Nanobody variants against a bacterial decarboxylase

The target is 2-oxo-4-hydroxy-4-carboxy-5-ureidoimidazoline decarboxylase from Microbacteriaceae.

Target sequence: MLNLQPSELRELLVPCLAVPRWVDEVVDAAPYDSVDSLLAGARHAATPLSPAEVAEALAEHPRIGEKPAGEGAAQNFSRGEQASTDADDAVVNAGLAEGNAEYEHRFGRIFLVRAKGRTRAEILGELRRRMLLDDATELQIVGAELADIALLRLETSLEQLS

Starting nanobody, numbered sequentially along the chain: QVQLVESGGGVVQTGDSLMLSCTVSGHLFAIYPIGWFRQTPRKQREFVAAIRYALGFTIYGNSVKGRFTVSRDNAKNMVYLRMNSLKPEDTAVYFCAVIEYMFGDVVKASQVKYWGQGTQVTVSS

Folding the sequences together gives this model.
Amino acid sequence: MLNLQPSELRELLVPCLAVPRWVDEVVDAAPYDSVDSLLAGARHAATPLSPAEVAEALAEHPRIGEKPAGEGAAQNFSRGEQASTDADDAVVNAGLAEGNAEYEHRFGRIFLVRAKGRTRAEILGELRRRMLLDDATELQIVGAELADIALLRLETSLEQLS
Amino acid sequence: QVQLVESGGGVVQTGDSLMLSCTVSGHLFAIYPIGWFRQTPRKQREFVAAIRYALGFTIYGNSVKGRFTVSRDNAKNMVYLRMNSLKPEDTAVYFCAVIEYMFGDVVKASQVKYWGQGTQVTVSS
């Protein structure tokens, strides 16, 4: 049995995914028997996210290649997630800046990808591939990426409670 | 307590079907894509198939596309590999894998976070 008060659980969840419906649904299903059951519930509640919920979540995400500003938990997650061996590669970063601008022009939203564990060159390749998809397909992918990010962040937060 | 436990391996005839199972620790199952690789002696591990939680998205190695199906049972934290129309070339140790990330057409062994211990599949001619 996880010993988390509703307010404590809410504090853990908001930096993972700033979608009030998701936070409320996960809190409302407490208490959880284990870390595993919390993660399973959090995954279920984020599968899928509605188009409006995707828009809510994207408001807090920097573009790949932008440095996040500020000191909150979400900003700290963003800084760690974008660390890579090629973070200072000028050619790749120029490609990302150009690609981000093209993506936003076409889709009307920022490019989002689960960046943790990937090089910027790999992310640029994914951006170029997803640029070719229709809007409905790409929106579903954005929702899936947001859910993946949320679950990775939640796992990290739960590890830090020890 | 990382746990990946494969089962269902064995000896079968050319043309037969076989289903492998992998039980995955609940936190890993909720977070990461799960997949299958295989290895013959003296060769590198070959990507077979993978499935992502979100979207139910699957990808397959070219040599098994159309014959193998990967699926998941979220209530049981299990991933399955249904192998149809087996050939002697499919003889290998099959490994369940927790995959760090998944996009594109193939998963590289370098993207695997955790490996199972493997289960032998032998296809007699």
């Amino acid at each position: 049995m996880l010993n988390l008060q509703p307010s404590e659980l809410r504090e853990l969840l908001v930096p993972c995914l700033a979608v009030p419906r998701w936070v409320d649904e996960v809190v409302d299903a407490a208490p959880y028997d284990s870390v595993d059951s919390l993660l399973a519930g959090a995954r279920h509640a984020a599968t899928p996210l509605s188009p409006a919920e995707v828009a809510e979540a994207l408001a807090e995400h920097p573009r790949i290649g932008e440095k996040p500003a500020g000191e909150g938990a979400a900003q700290n997650f963003s800084r760690g997630e974008q660390a890579s061996t090629d973070a200072d590669d000028a050619v790749v970063n120029a490609g990302l800046a150009e690609g981000n601008a093209e993506y936003e022009h076409r889709f009307g939203r920022i490019f989002l990808v689960r960046a943790k564990g990937r090089t910027r060159a790999e992310i640029l390749g994914e951006l170029r591939r997803r640029m070719l998809l229709d809007d409905a397909t790409e929106l579903q992918i954005v929702g899936a990426e947001l859910a993946d990010i949320a679950l990775l962040r939640l796992e990290t937060s739960l590890e830090q409670l020890s | 307590q990382v746990q990946l436990v494969e089962s269902g391996g064995g000896v079968v005839q050319t043309g037969d079907s076989l289903m492998l199972s992998c039980t995955v620790s609940g936190h890993l199952f909720a977070i990461y894509p799960i997949g299958w690789f295989r290895q013959t002696p003296r060769k590198q591990r070959e990507f077979v198939a993978a499935i992502r939680y979100a979207l139910g998205f699957t990808i397959y190695g070219n040599s098994v596309k159309g014959r193998f199906t990967v699926s998941r049972d979220n209530a049981k934290n299990m991933v399955y590999l249904r192998m149809n129309s087996l050939k002697p070339e499919d003889t290998a140790v099959y490994f369940c894998a927790v995959i760090e990330y998944m996009f594109g057409d193939v998963v590289k062994a370098s993207q695997v976070k955790y490996w199972g211990q493997g289960t032998q599949v032998t296809v007699s001619s």

All structures and binding outcomes here are computed predictions, and none comes from an assay.

Does isoleucine in place of the binder's Arg52 improve on the template, meaning the best design so far?

Prediction: A large regression. In CDR2, Arg52 rests against target Ala144 and forms salt bridges with Glu145 and Asp148. The variant has no reliable pose, probably because isoleucine offers that acidic patch no charge. The template stays.

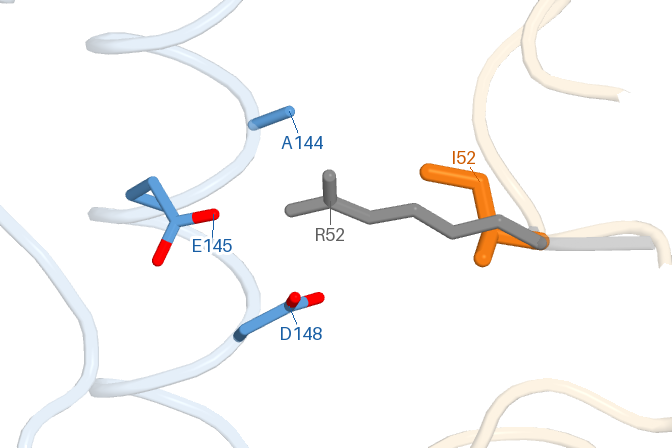
Isoleucine in place of Arg52 near target Ala144, Glu145 and Asp148, with the old side chain gray, the new one orange and target residues blue. In every panel, a dashed line is a polar contact in that particular model; the description keeps to bonds found in a majority of the models.

What is the expected effect of methionine in place of the binder's Tyr53?

Prediction: Much weaker binding. This CDR2 tyrosine lies against target Arg43 and Thr47. With flexible methionine there, the nanobody cannot be placed with confidence, so no new contacts are available to explain the drop.

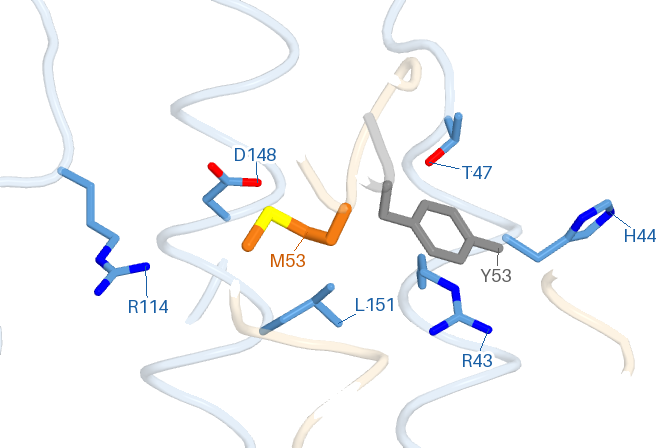
Methionine in place of Tyr53, near target Arg43, Thr47 and Asp148.

Is glutamine in place of the binder's Tyr53 a gain, a loss or neutral?

Prediction: A large loss. Glutamine puts a polar amide where the ring meets target Arg43 and Thr47, yet the pose is again uncertain. Polarity alone does not appear to satisfy this position.

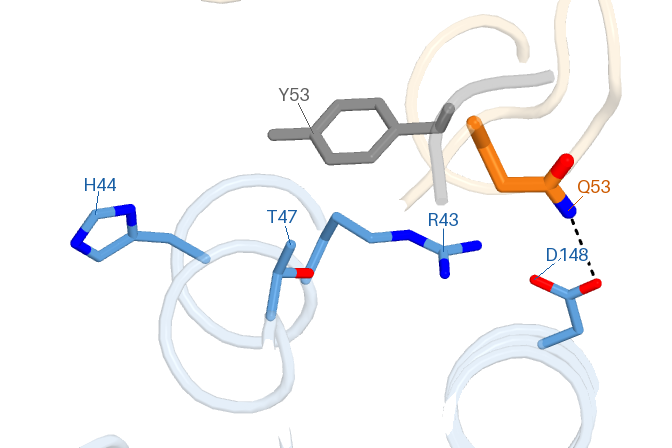
Glutamine in place of Tyr53, near target Arg43, His44 and Thr47.

Is leucine in place of the binder's Tyr101 an improvement or a regression?

Prediction: A large regression. In CDR3, Tyr101 contacts target Arg118 and Glu122 and hydrogen-bonds to the latter. Leucine lacks both ring and hydroxyl, and either absence could explain why no convincing complex emerges.

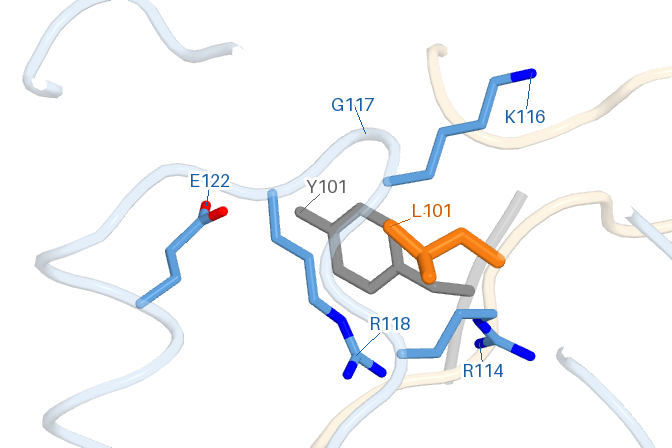
Leucine in place of Tyr101, near target Arg118 and Glu122.

How is lysine in place of the binder's His27 expected to affect binding?

Prediction: Stronger binding. In CDR1, His27 makes a backbone hydrogen bond with target Asp36. Lysine keeps it, packs against Leu39 and Glu155, and adds a salt bridge to Glu155. Its length and positive charge seem well suited to that acidic neighbor. Lys27 joins the template.

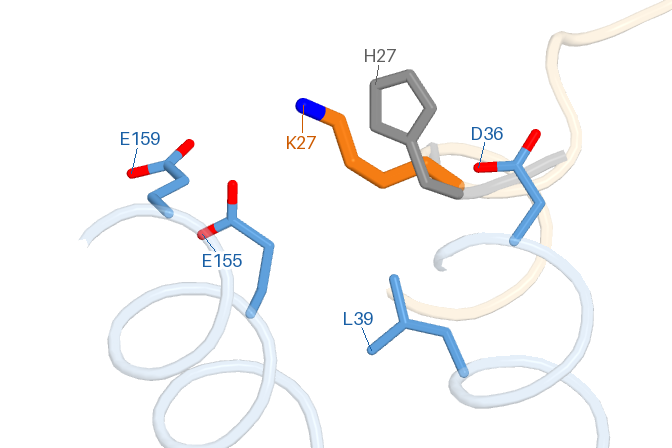
Lysine in place of His27, near target Asp36, Leu39, Glu155 and Glu159.

Are serines in place of the binder's Gly26 and Gly104 together a gain, a loss or neutral?

Prediction: A loss. Gly26 in CDR1 only grazes target Asp36, as Gly104 in CDR3 does Glu126 and Arg129. Ser26 now packs against Asp36, and Ser104 hydrogen-bonds to Arg129. Binder Arg52 and Phe57 also gain contacts, while Lys27 loses touch with target Leu39. These mostly added contacts do not explain the decline, and neither serine can be singled out. Both glycines stay.

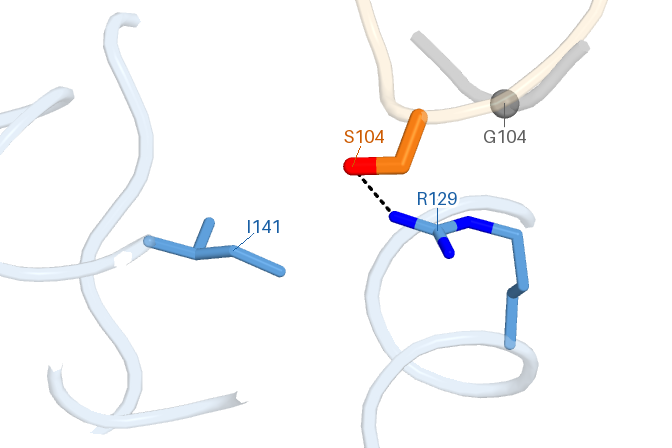
Serine in place of Gly104, near target Arg129 and Ile141.

Does valine in place of the binder's Phe57 improve on the template or fall behind it?

Prediction: A regression. Phe57 in CDR2 brushes target Ile141 and Ala144, whereas valine makes no lasting contact. The smaller side chain probably falls short of this nonpolar patch.

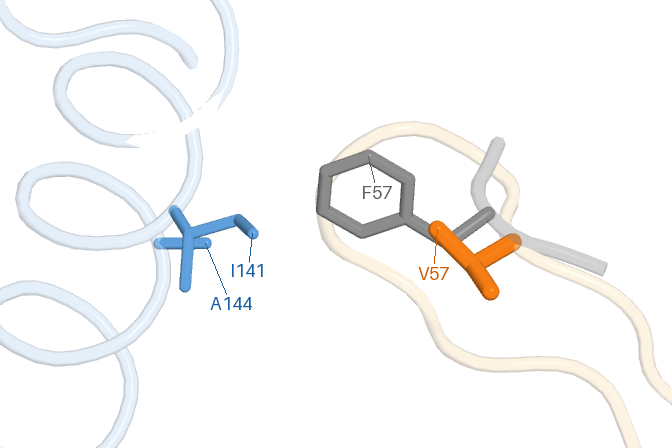
Valine in place of Phe57, near target Ile141 and Ala144.

What should lysine in place of the binder's Tyr53 do to binding?

Prediction: Weaken it greatly. The tyrosine's packing against target Arg43 and Thr47 gives way to an unsettled pose. Repulsion from Arg43 may contribute, but uncharged replacements also fare badly, so charge cannot be the whole explanation.

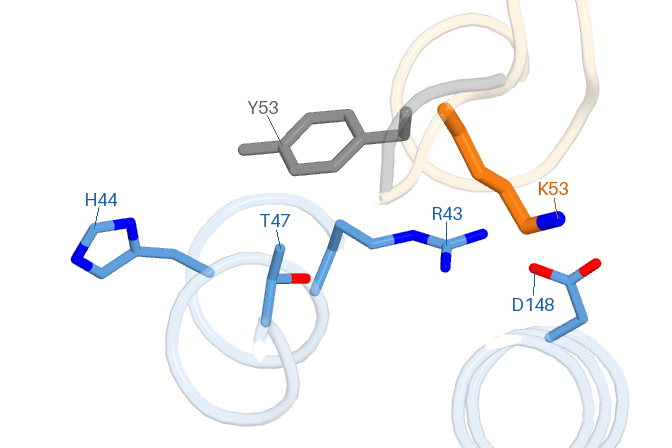
Lysine in place of Tyr53, laid onto the earlier design's pose near target Arg43 and Thr47.

Does leucine in place of the binder's Tyr32 count as a gain, a loss or neutral?

Prediction: A large loss. Tyr32 in CDR1 sits against target Leu152. Leucine is hydrophobic too, but yields no dependable pose, suggesting that the ring's reach or flat shape matters.

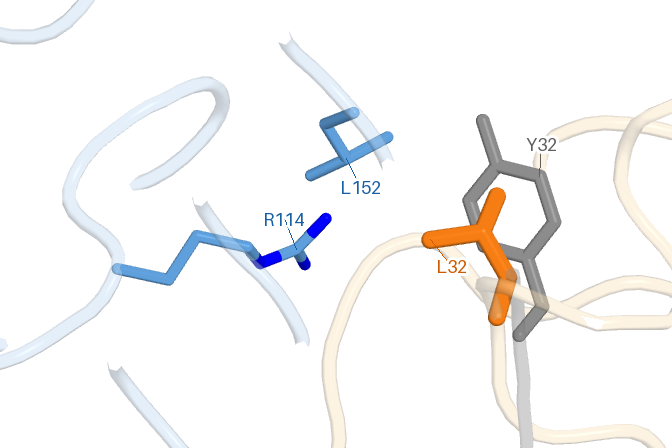
Leucine in place of Tyr32, near target Arg114 and Leu152.

Is leucine in place of the binder's Glu100 a step forward or back?

Prediction: A large step back. In CDR3, Glu100 holds target Arg114 through a salt bridge and a backbone hydrogen bond. Leucine cannot pair with the arginine's charge, a likely reason that the variant finds no firm placement.

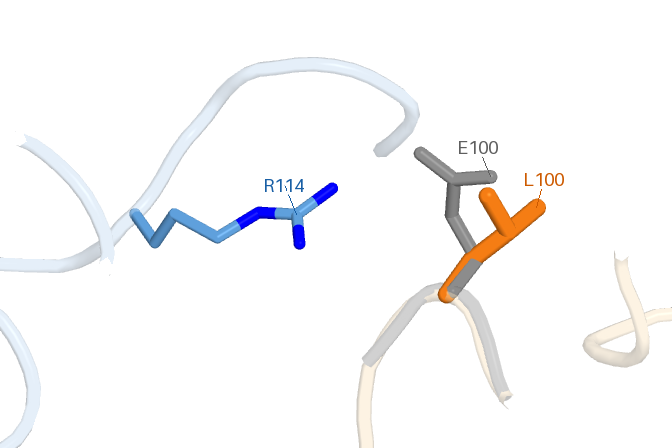
Leucine in place of Glu100, laid onto the earlier design's pose near target Arg114.

What effect is expected from aspartate in place of the binder's Phe103?

Prediction: Enhanced binding. This CDR3 phenylalanine packs against target Val113, Arg118 and Glu126. Aspartate gives up Val113 and forms a salt bridge with Arg118, while still touching the like-charged Glu126. Elsewhere, binder Arg52 gains packing and a hydrogen bond to the backbone of target Ala144, binder Phe57 meets target Gln140, and binder Tyr101 loses its hydrogen bond to target Glu122. The new attractions apparently outweigh the costs. Asp103 joins Lys27 in the template.

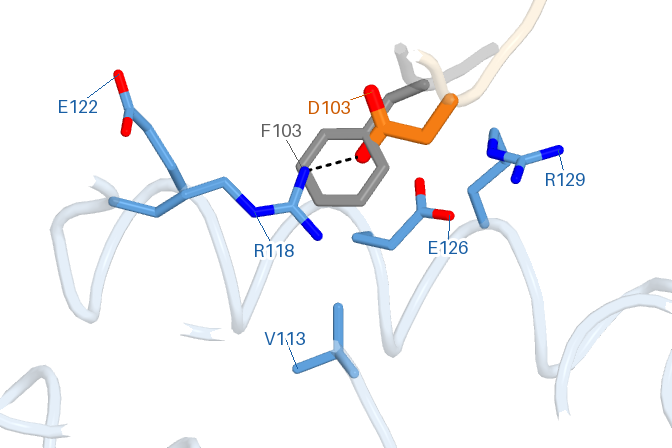
Aspartate in place of Phe103, near target Val113, Arg118 and Glu126.

Is phenylalanine in place of the binder's Arg52 a gain, a loss or neutral?

Prediction: A large loss. Arg52 now engages target Ala144 through both packing and a hydrogen bond, besides pairing with Glu145 and Asp148. Phenylalanine, like isoleucine, leaves the pose unresolved. Hydrophobic bulk seems a poor substitute for positive charge here.

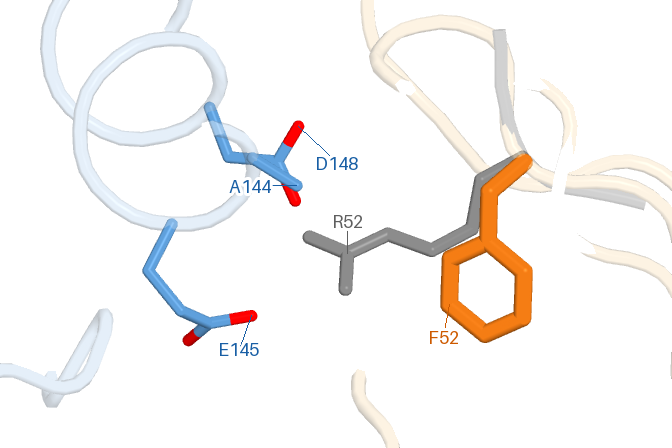
Phenylalanine in place of Arg52, laid onto the earlier design's pose near target Ala144, Glu145 and Asp148.

Is leucine in place of the binder's Ile31 an improvement or a regression?

Prediction: A large regression. Ile31 in CDR1 nestles against target Leu152 and Glu155 and makes a backbone hydrogen bond with Arg43. Leucine only moves a branch along the side chain, yet no trustworthy pose results. The fit may depend on isoleucine's exact shape.

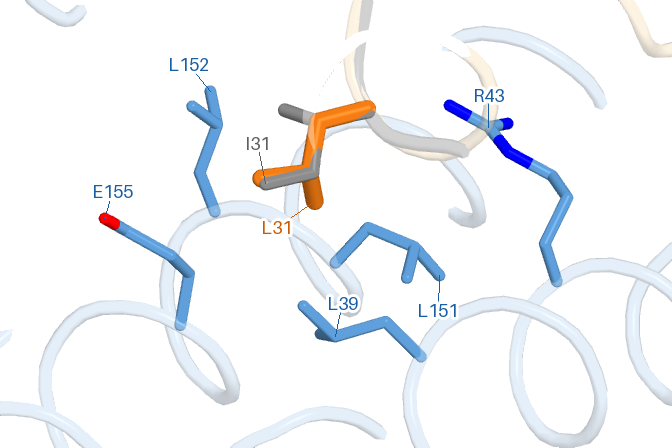
Leucine in place of Ile31, laid onto the earlier design's pose near target Arg43, Leu152 and Glu155.

How should leucine in place of the binder's Tyr53 affect binding?

Prediction: It should diminish binding sharply. The tyrosine's contacts with target Arg43 and Thr47 disappear, and leucine makes no stable ones of its own. Binder Arg52 also loses its hydrogen bond to target Ala144, and binder Phe57 leaves target Gln140 and Ile141. This suggests that position 53 influences how the rest of CDR2 sits.

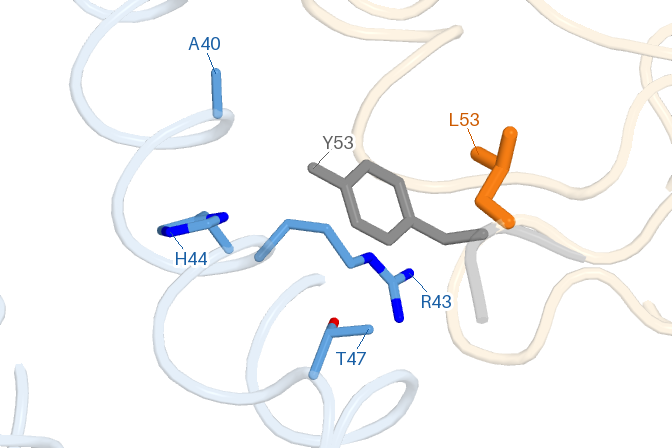
Leucine in place of Tyr53, near target Arg43, His44 and Thr47.

Taken together, are serine in place of the binder's Tyr32 and proline in place of its Tyr53 a gain, a loss or neutral?

Prediction: A large loss. One ring is removed from target Leu152 and the other from Arg43 and Thr47, and the complex cannot be modelled reliably. Serine is much smaller than tyrosine and proline constrains the backbone, so either edit could be responsible.

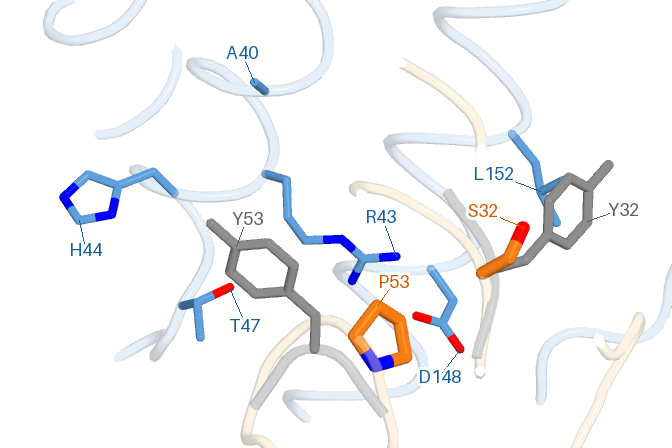
Serine in place of Tyr32 and proline in place of Tyr53, laid onto the earlier design's pose near target Arg43, Thr47 and Leu152.

Does a variant with asparagine in place of the binder's Tyr53 and aspartate in place of its Glu100 improve on the template or fall behind it?

Prediction: An improvement. Asn53 keeps the contact with target Arg43 but lets go of Thr47. Asp100 preserves both the salt bridge and the backbone hydrogen bond with target Arg114. The shorter side chains may seat the loops better, but the contacts do not explain the gain, and neither edit is tested alone. Both enter the template.

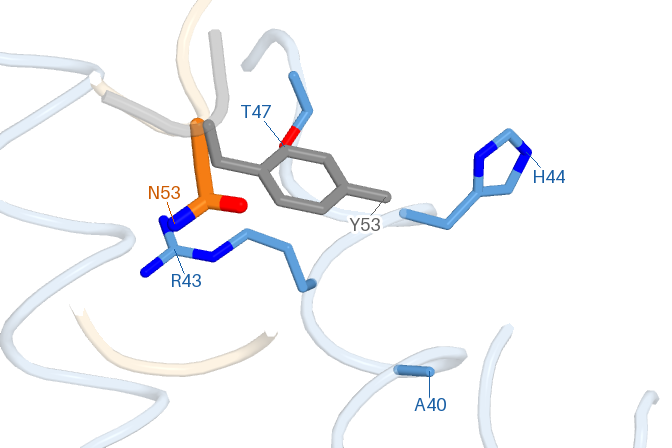
Asparagine in place of Tyr53, near target Ala40, Arg43, His44 and Thr47.

What is the expected effect of isoleucine in place of the binder's Leu55 together with glycine in place of its Asp100?

Prediction: Greatly diminished binding. In this template, Leu55 in CDR2 only skims target Thr47, while Asp100 pairs with target Arg114. The variant has no credible pose. Losing the acid is a plausible cause, as with leucine at position 100, but Ile55 may also contribute. Neither edit is kept.

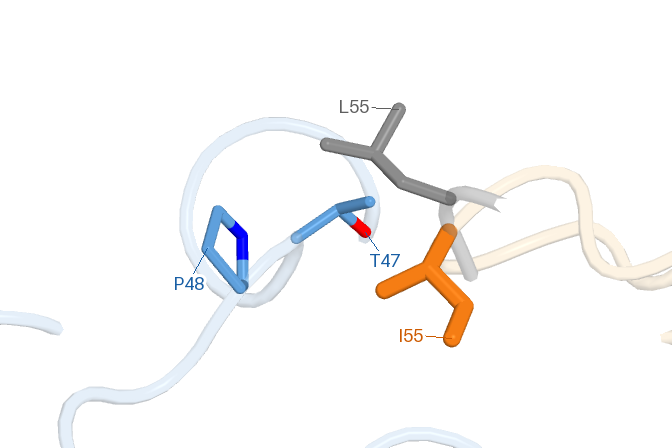
Isoleucine in place of Leu55, laid onto the earlier design's pose near target Thr47 and Pro48.

The best design overall carries Lys27, Asn53, Asp100 and Asp103. It is predicted to bind far better than the starting nanobody, with a confidently modelled interface.

Final sequence: QVQLVESGGGVVQTGDSLMLSCTVSGKLFAIYPIGWFRQTPRKQREFVAAIRNALGFTIYGNSVKGRFTVSRDNAKNMVYLRMNSLKPEDTAVYFCAVIDYMDGDVVKASQVKYWGQGTQVTVSS

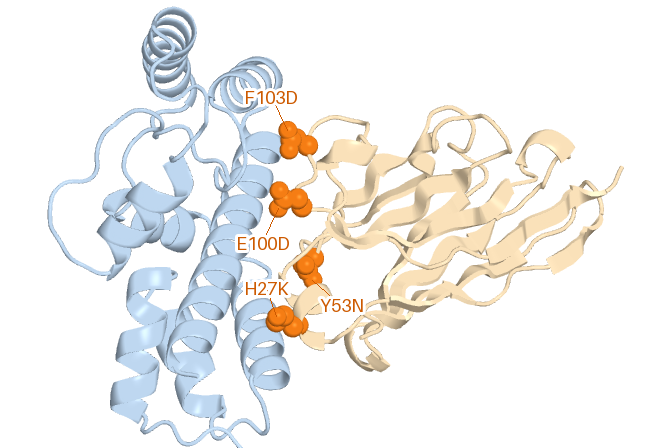
The final complex, with the target pale blue, the binder pale orange and the side chains that differ from the start as orange spheres.

Against this target, the predictions favor matching charges across the interface. The binder's Lys27 pairs with target Glu155 and, in the final design, Glu159, while its Arg52 pairs with target Glu145 and Asp148. In CDR3, acids at binder positions 100 and 103 meet target Arg114 and Arg118, respectively.

Around those pairs, the predictions favor particular shapes: binder Ile31 and Tyr32 against target Leu152, binder Phe57 over target Gln140, Ile141 and Ala144, and binder Tyr101 against target Arg118. Binder position 53, beside target Arg43, is selective. It accepts tyrosine, or asparagine when accompanied by Asp100, whereas methionine, glutamine, lysine and leucine all fare badly.

The predictions argue against hydrophobic replacements at binder positions 52 and 100, smaller aliphatic side chains at 32, 57 and 101, and even leucine at 31. Extra contacts alone are no guarantee, since the paired serines at 26 and 104 add some and still lower predicted binding.